The target was a DUF721 domain-containing protein from the Parcubacteria group.

Target sequence: MWTRLKNIIPLVTSRLNLEKQSEEQRIYLLWSSTISRAYGAEYRDRFKPTNFRNKTLFVTCPNSVWVNELQMKSGELAGKINQEIGFSAVERIKFFC

Starting nanobody, numbered sequentially along the chain: QVQLVESGGGLVQAGGSLRLSCAASRSLSIFNKMGWYRQAPGKQRELVADILSSGITYYADSVKGRFTIARDNAKNTAYLQMNSLKPEDTAVYYCNAIESDPLFRSLWGQGTQVTVSS

All structures and binding effects were computed rather than measured.

The edit F104->Y yielded a binder predicted to grip the target about as firmly as the starting design. In CDR3, the phenylalanine had rested against target R37, A38 and K80. Tyrosine kept those contacts and added a hydrogen bond to target E76, while binder D101 gained a salt bridge to target K80. The extra polar contacts brought no net benefit, so the starting design remained the parent sequence.

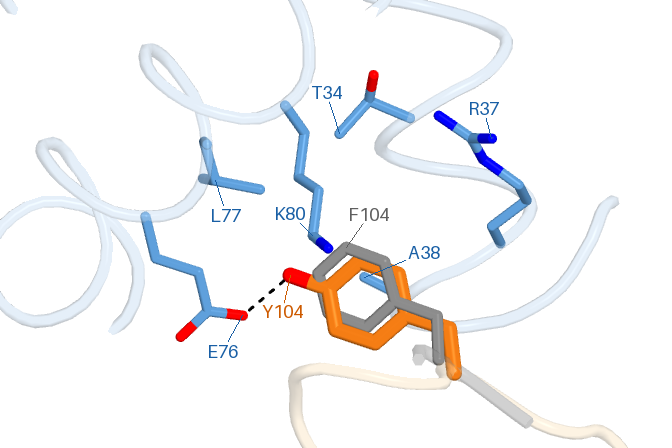
F104->Y near target R37, A38, E76 and K80, with the old side chain gray, the new one orange and target residues blue. The close-ups each come from a single predicted structure, whose polar contacts are dashed; only those that persist from model to model count as bonds in the text.

The predicted binding call for L52->R + I56->Y was a large loss. In CDR2, L52 had touched target Y39, W66 and E69, and I56 had touched target V65, W66 and E69. The variant could not be placed reliably. Charge or bulk may have disrupted this largely hydrophobic patch, but neither edit was tested alone.

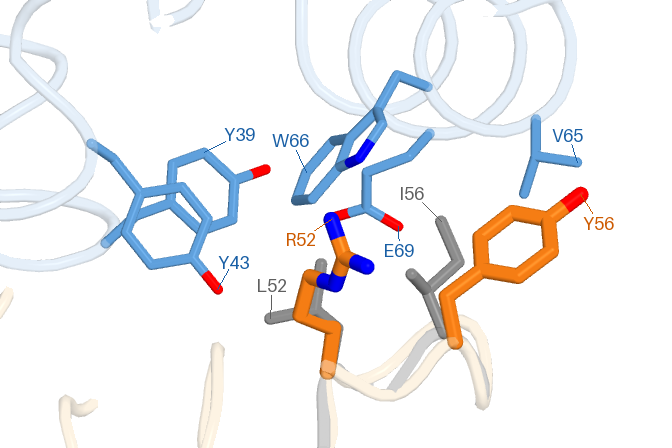
L52->R + I56->Y overlaid on the parent pose, near target Y39, V65, W66 and E69.

L52->W + Y58->I probably left the binder holding on about as tightly, by prediction. Tryptophan kept the leucine's partners and added packing and a hydrogen bond with target Y43. Also in CDR2, I58 retained the tyrosine's contact with target R46 and reached target Y43 and W66. Losses elsewhere may have offset these additions: binder N32 no longer bonded to the target A38 backbone, and binder F104 left target R37.

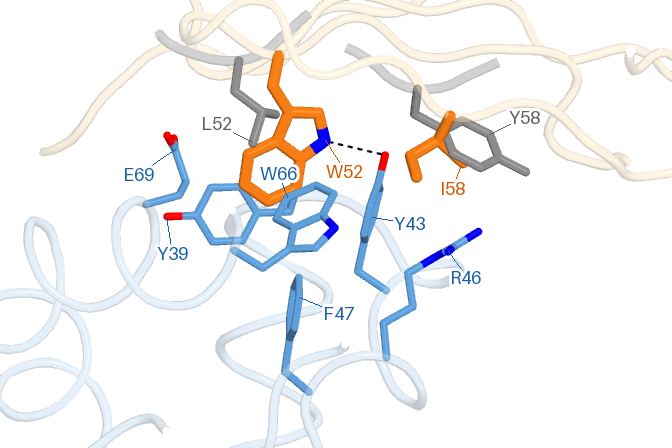
L52->W + Y58->I beside target Y39, Y43, R46 and W66.

Binding-wise, the L52->Y + I98->V variant was predicted to be severely impaired. L52 and the CDR3 residue I98 had both leaned on target Y39, with I98 also touching target A38. No dependable pose emerged to show whether the polar ring, the shorter side chain or both were responsible.

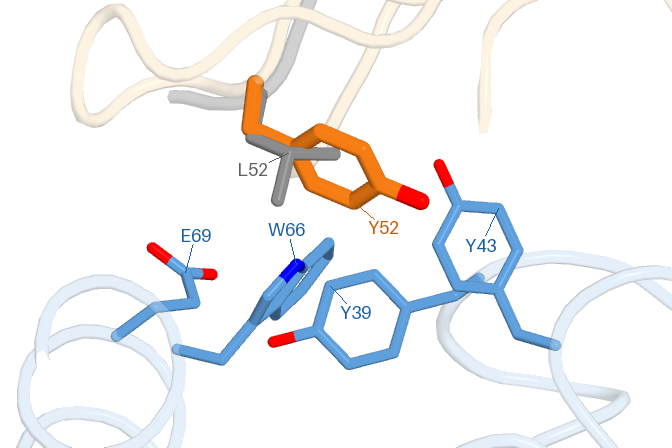
L52->Y overlaid on the parent pose, near target Y39, Y43, W66 and E69.

For F104->E, computed binding moved in neither direction. Glutamate gave up the ring's packing against target A38 and K80, still touched target R37, and formed salt bridges with R37 and K80. Binder D101 also bridged to K80 but left target E76, while binder N32 traded its hydrogen bond to target K73 for contact with target Y39. Charge pairing apparently only compensated for what was lost.

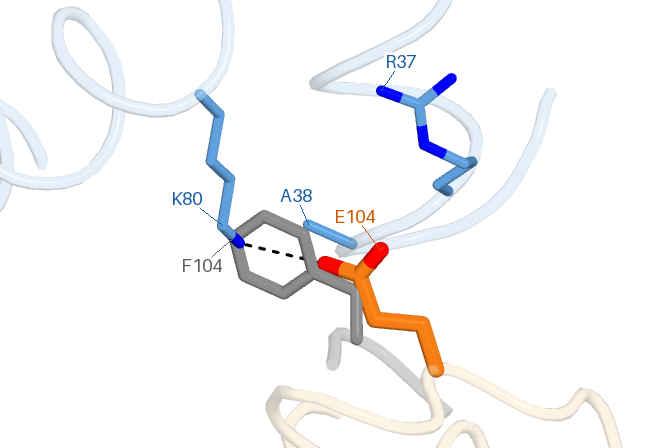
F104->E beside target R37, A38 and K80.

With L103->T + F104->W, the modelled binder held the target more firmly, and this became the parent sequence. Position 103 only grazed target R37 before and after. Tryptophan kept the contacts with target R37, A38 and K80 and extended to target T34 and L77. Broader coverage of this helical surface was a plausible cause, although the two edits were not separated.

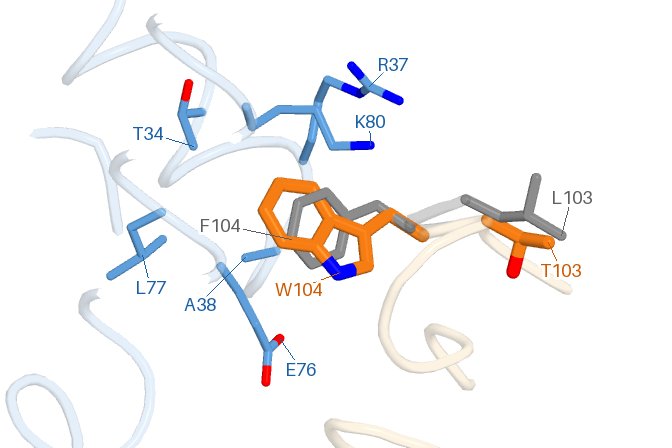
L103->T + F104->W with target T34, R37, A38, L77 and K80.

P102->G yielded a binder expected to grip less firmly than the parent sequence. The backbone hydrogen bond from this CDR3 position to target K80 survived. Binder W104 gained a hydrogen bond to target E76, and binder D101 lost its like-charge contact with that residue. These shifts did not clearly explain the loss; perhaps glycine loosened a loop that proline had stiffened.

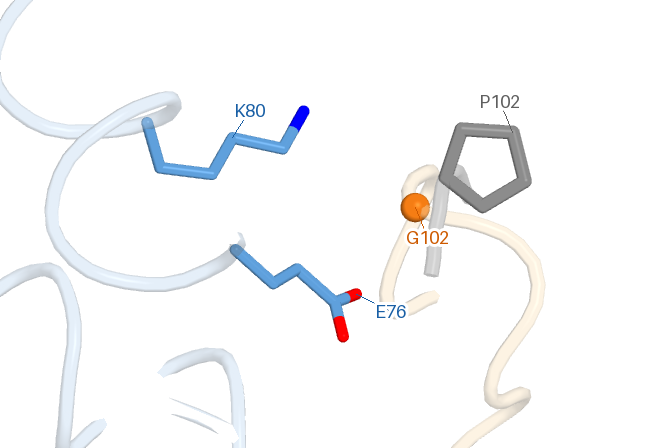
P102->G near target E76 and K80.

The computed binding call for T103->D was a loss. Like threonine, aspartate hardly reached target R37. Binder D101 gained a salt bridge to target K80 and binder W104 a hydrogen bond to target E76, so the contacts left the decline unexplained.

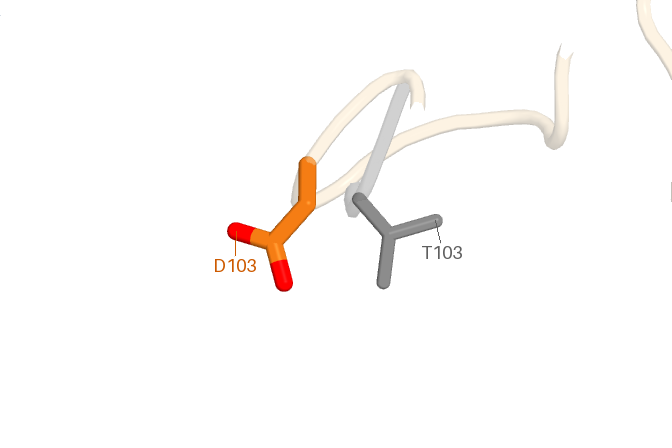
T103->D, with no target residue close enough to be drawn.

According to the prediction, Y58->G probably left the binder attached more tightly, and the edit joined the parent sequence. Tyrosine had lain against target R46, whereas glycine made no lasting contact. Lost packing could not explain a gain, though removing the side chain may have let CDR2 settle more comfortably.

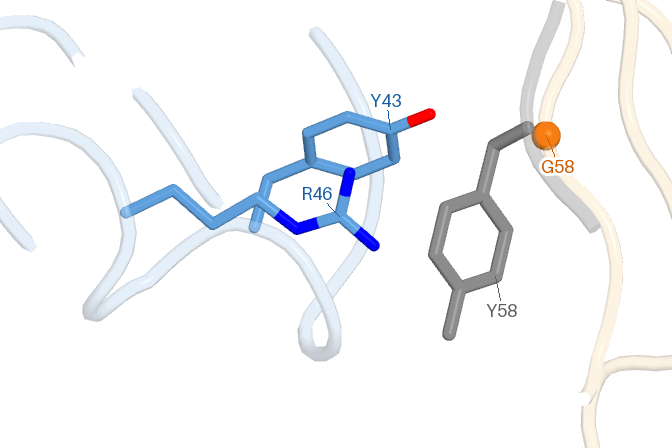
Y58->G near target Y43 and R46.

In predicted binding, the N32->I variant was greatly impaired. This CDR1 asparagine had hydrogen-bonded to target K73 and the backbone of target A38. An isoleucine side chain could make neither bond, which may be why no convincing bound arrangement was found.

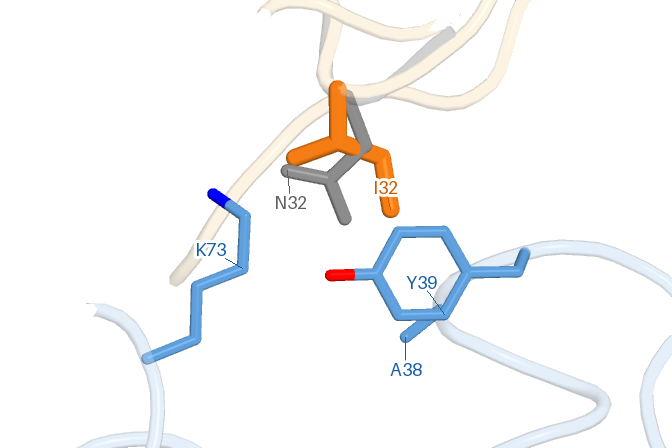
N32->I overlaid on the parent pose, near target A38, Y39 and K73.

For D50->A, the direction of computed binding was steeply downward. The CDR2 aspartate had both touched target Y43 and hydrogen-bonded to it. The variant's placement was uncertain, but alanine, being short and nonpolar, presumably could not replace that interaction.

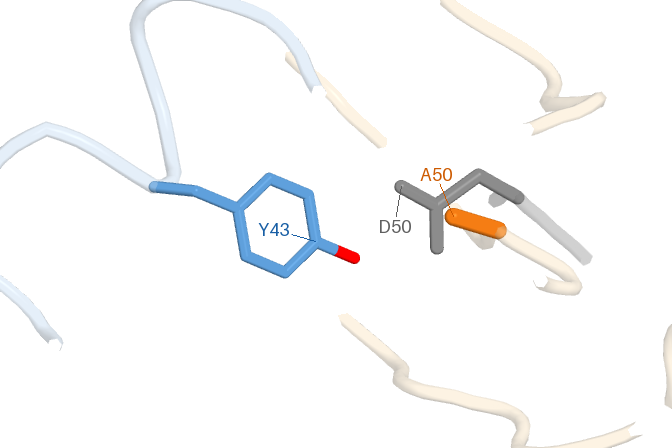
D50->A beside target Y43.

With N32->D + L52->Y, the binder was predicted to hold the target far less firmly, and it had no trustworthy pose. Aspartate lacked the amide donor that N32 had probably offered the target A38 backbone, while tyrosine added a hydroxyl where leucine had met target Y39 and W66. Either edit could have done the damage.

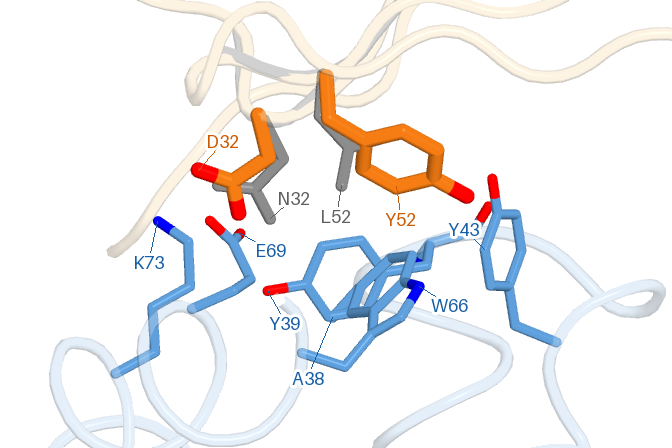
N32->D + L52->Y overlaid on the parent pose, near target A38, Y39, W66 and K73.

S54->E yielded a binder with a far weaker predicted grip than the parent sequence. The small CDR2 serine had hydrogen-bonded to target E69. Glutamate lost that bond and pressed against target E69 and M72, bringing like charges together where they probably repelled each other.

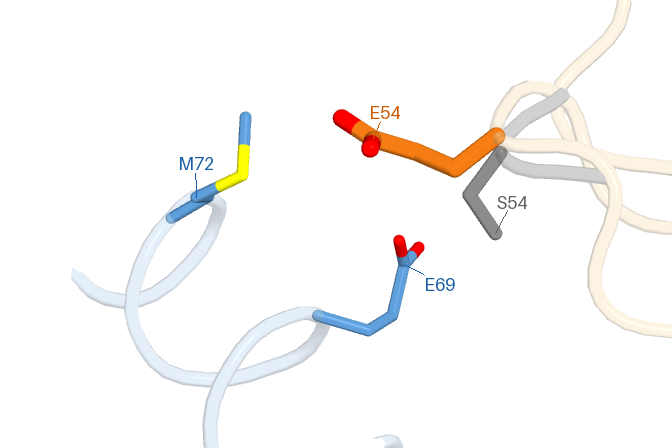
S54->E beside target E69 and M72.

The predicted call for K33->I + D101->W was a large loss of binding. In CDR1, K33 had lain along target Y39 and hydrogen-bonded to its backbone, a bond isoleucine's side chain could not form. In CDR3, D101 had sat against the like-charged target E76. Any relief from removing that charge was evidently outweighed, but the complex was too uncertain to show how.

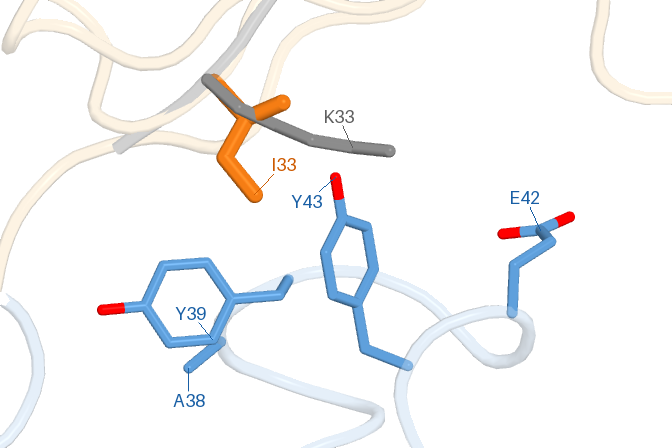
K33->I overlaid on the parent pose, near target A38, Y39, E42 and Y43.

L52->F probably tightened binding, as modelled, and was carried into the parent sequence. Leucine had touched target Y39, W66 and E69; phenylalanine exchanged E69 for target Y43, so that its partners were all aromatic. A nonpolar ring of moderate size seemed to suit this cluster. Tryptophan had appeared in a neutral variant and tyrosine in much poorer ones, but always alongside another edit.

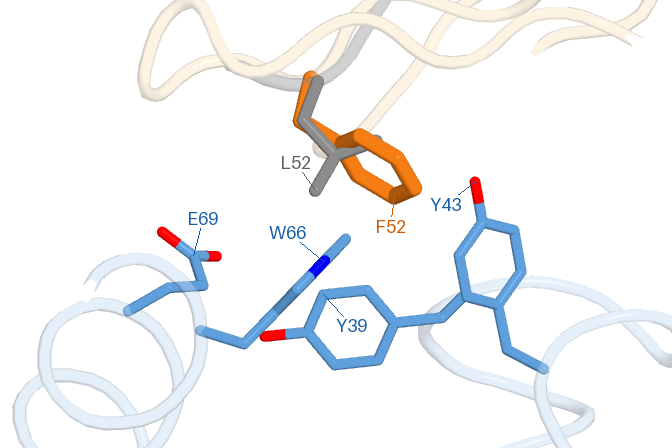
L52->F among target Y39, Y43, W66 and E69.

Binding-wise, the I98->Y variant was computed to be badly impaired. Tyrosine kept the isoleucine's contacts with target A38 and Y39 and added target R37 and G40. More contact did not mean a better fit, possibly because the larger, more polar side chain crowded this spot.

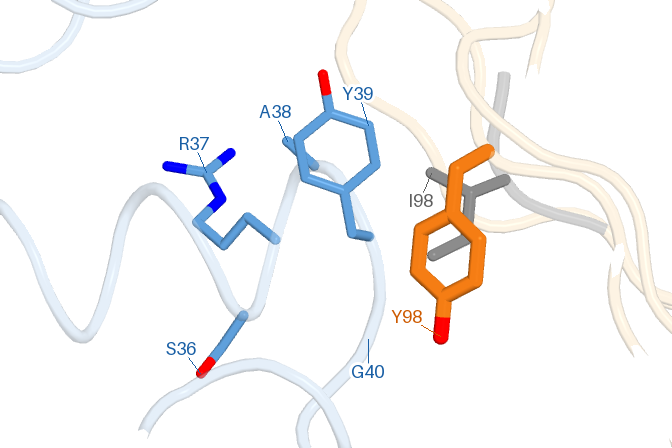
I98->Y beside target R37, A38, Y39 and G40.

For K33->Y + D101->W, predicted binding went sharply downward, and no reliable pose was obtained. The edits again replaced the lysine bonded to the target Y39 backbone and the aspartate beside target E76. Because both K33 variants carried D101->W, the loss could not be assigned to either position.

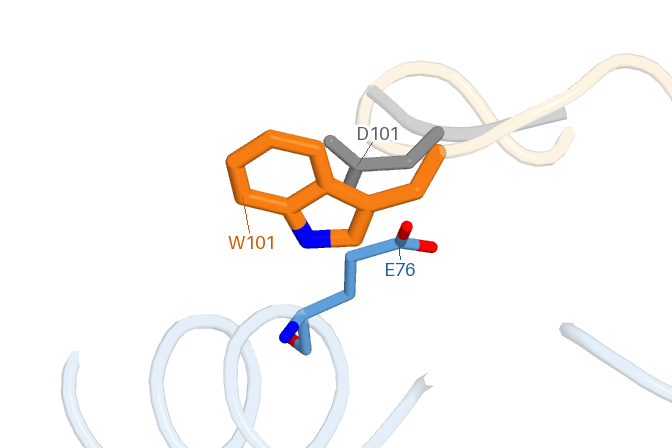
D101->W overlaid on the parent pose, near target E76.

The best design carried L52->F + Y58->G + L103->T + F104->W. It was predicted to bind far better than the starting nanobody, with a confidently modelled interface.

Final sequence: QVQLVESGGGLVQAGGSLRLSCAASRSLSIFNKMGWYRQAPGKQRELVADIFSSGITGYADSVKGRFTIARDNAKNTAYLQMNSLKPEDTAVYYCNAIESDPTWRSLWGQGTQVTVSS

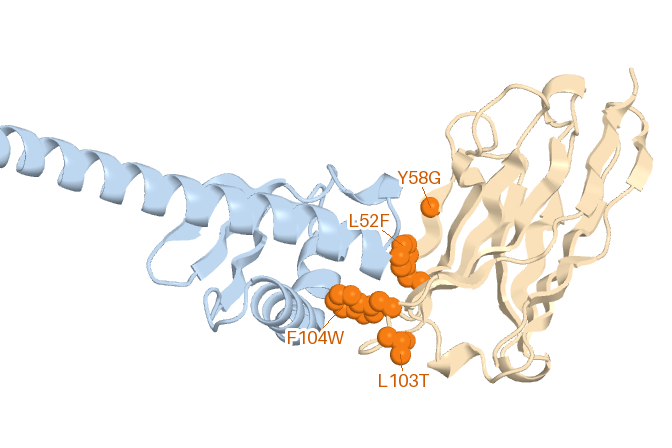
The final complex, with the target pale blue, the binder pale orange and side chains that differ from the start as orange spheres.

The predictions favored aromatic packing at two sites on this mostly helical surface: binder F52 against target Y39, Y43 and W66, and binder W104, introduced together with T103, across target T34, R37, A38, E76, L77 and K80. They also favored keeping the binder's compact hydrogen-bonding residues, with N32 facing target A38 and K73, D50 facing target Y43, and S54 facing target E69. Isoleucine was preferred to tyrosine at binder position 98, glycine to tyrosine at 58, and proline to glycine at 102. Binder K33, I56 and D101 were edited only in pairs, all unfavorably, while the framework residues Y37 and L47 met target E42 and were never varied.

The predictions argued against acidic side chains at binder positions 54 and 103, nonpolar replacements at 32 and 50, and, less certainly, arginine or tyrosine at 52. Extra hydrogen bonds and salt bridges around CDR3 were not enough on their own. What the models favored was well-fitted aromatic side chains, with the existing polar anchors left intact.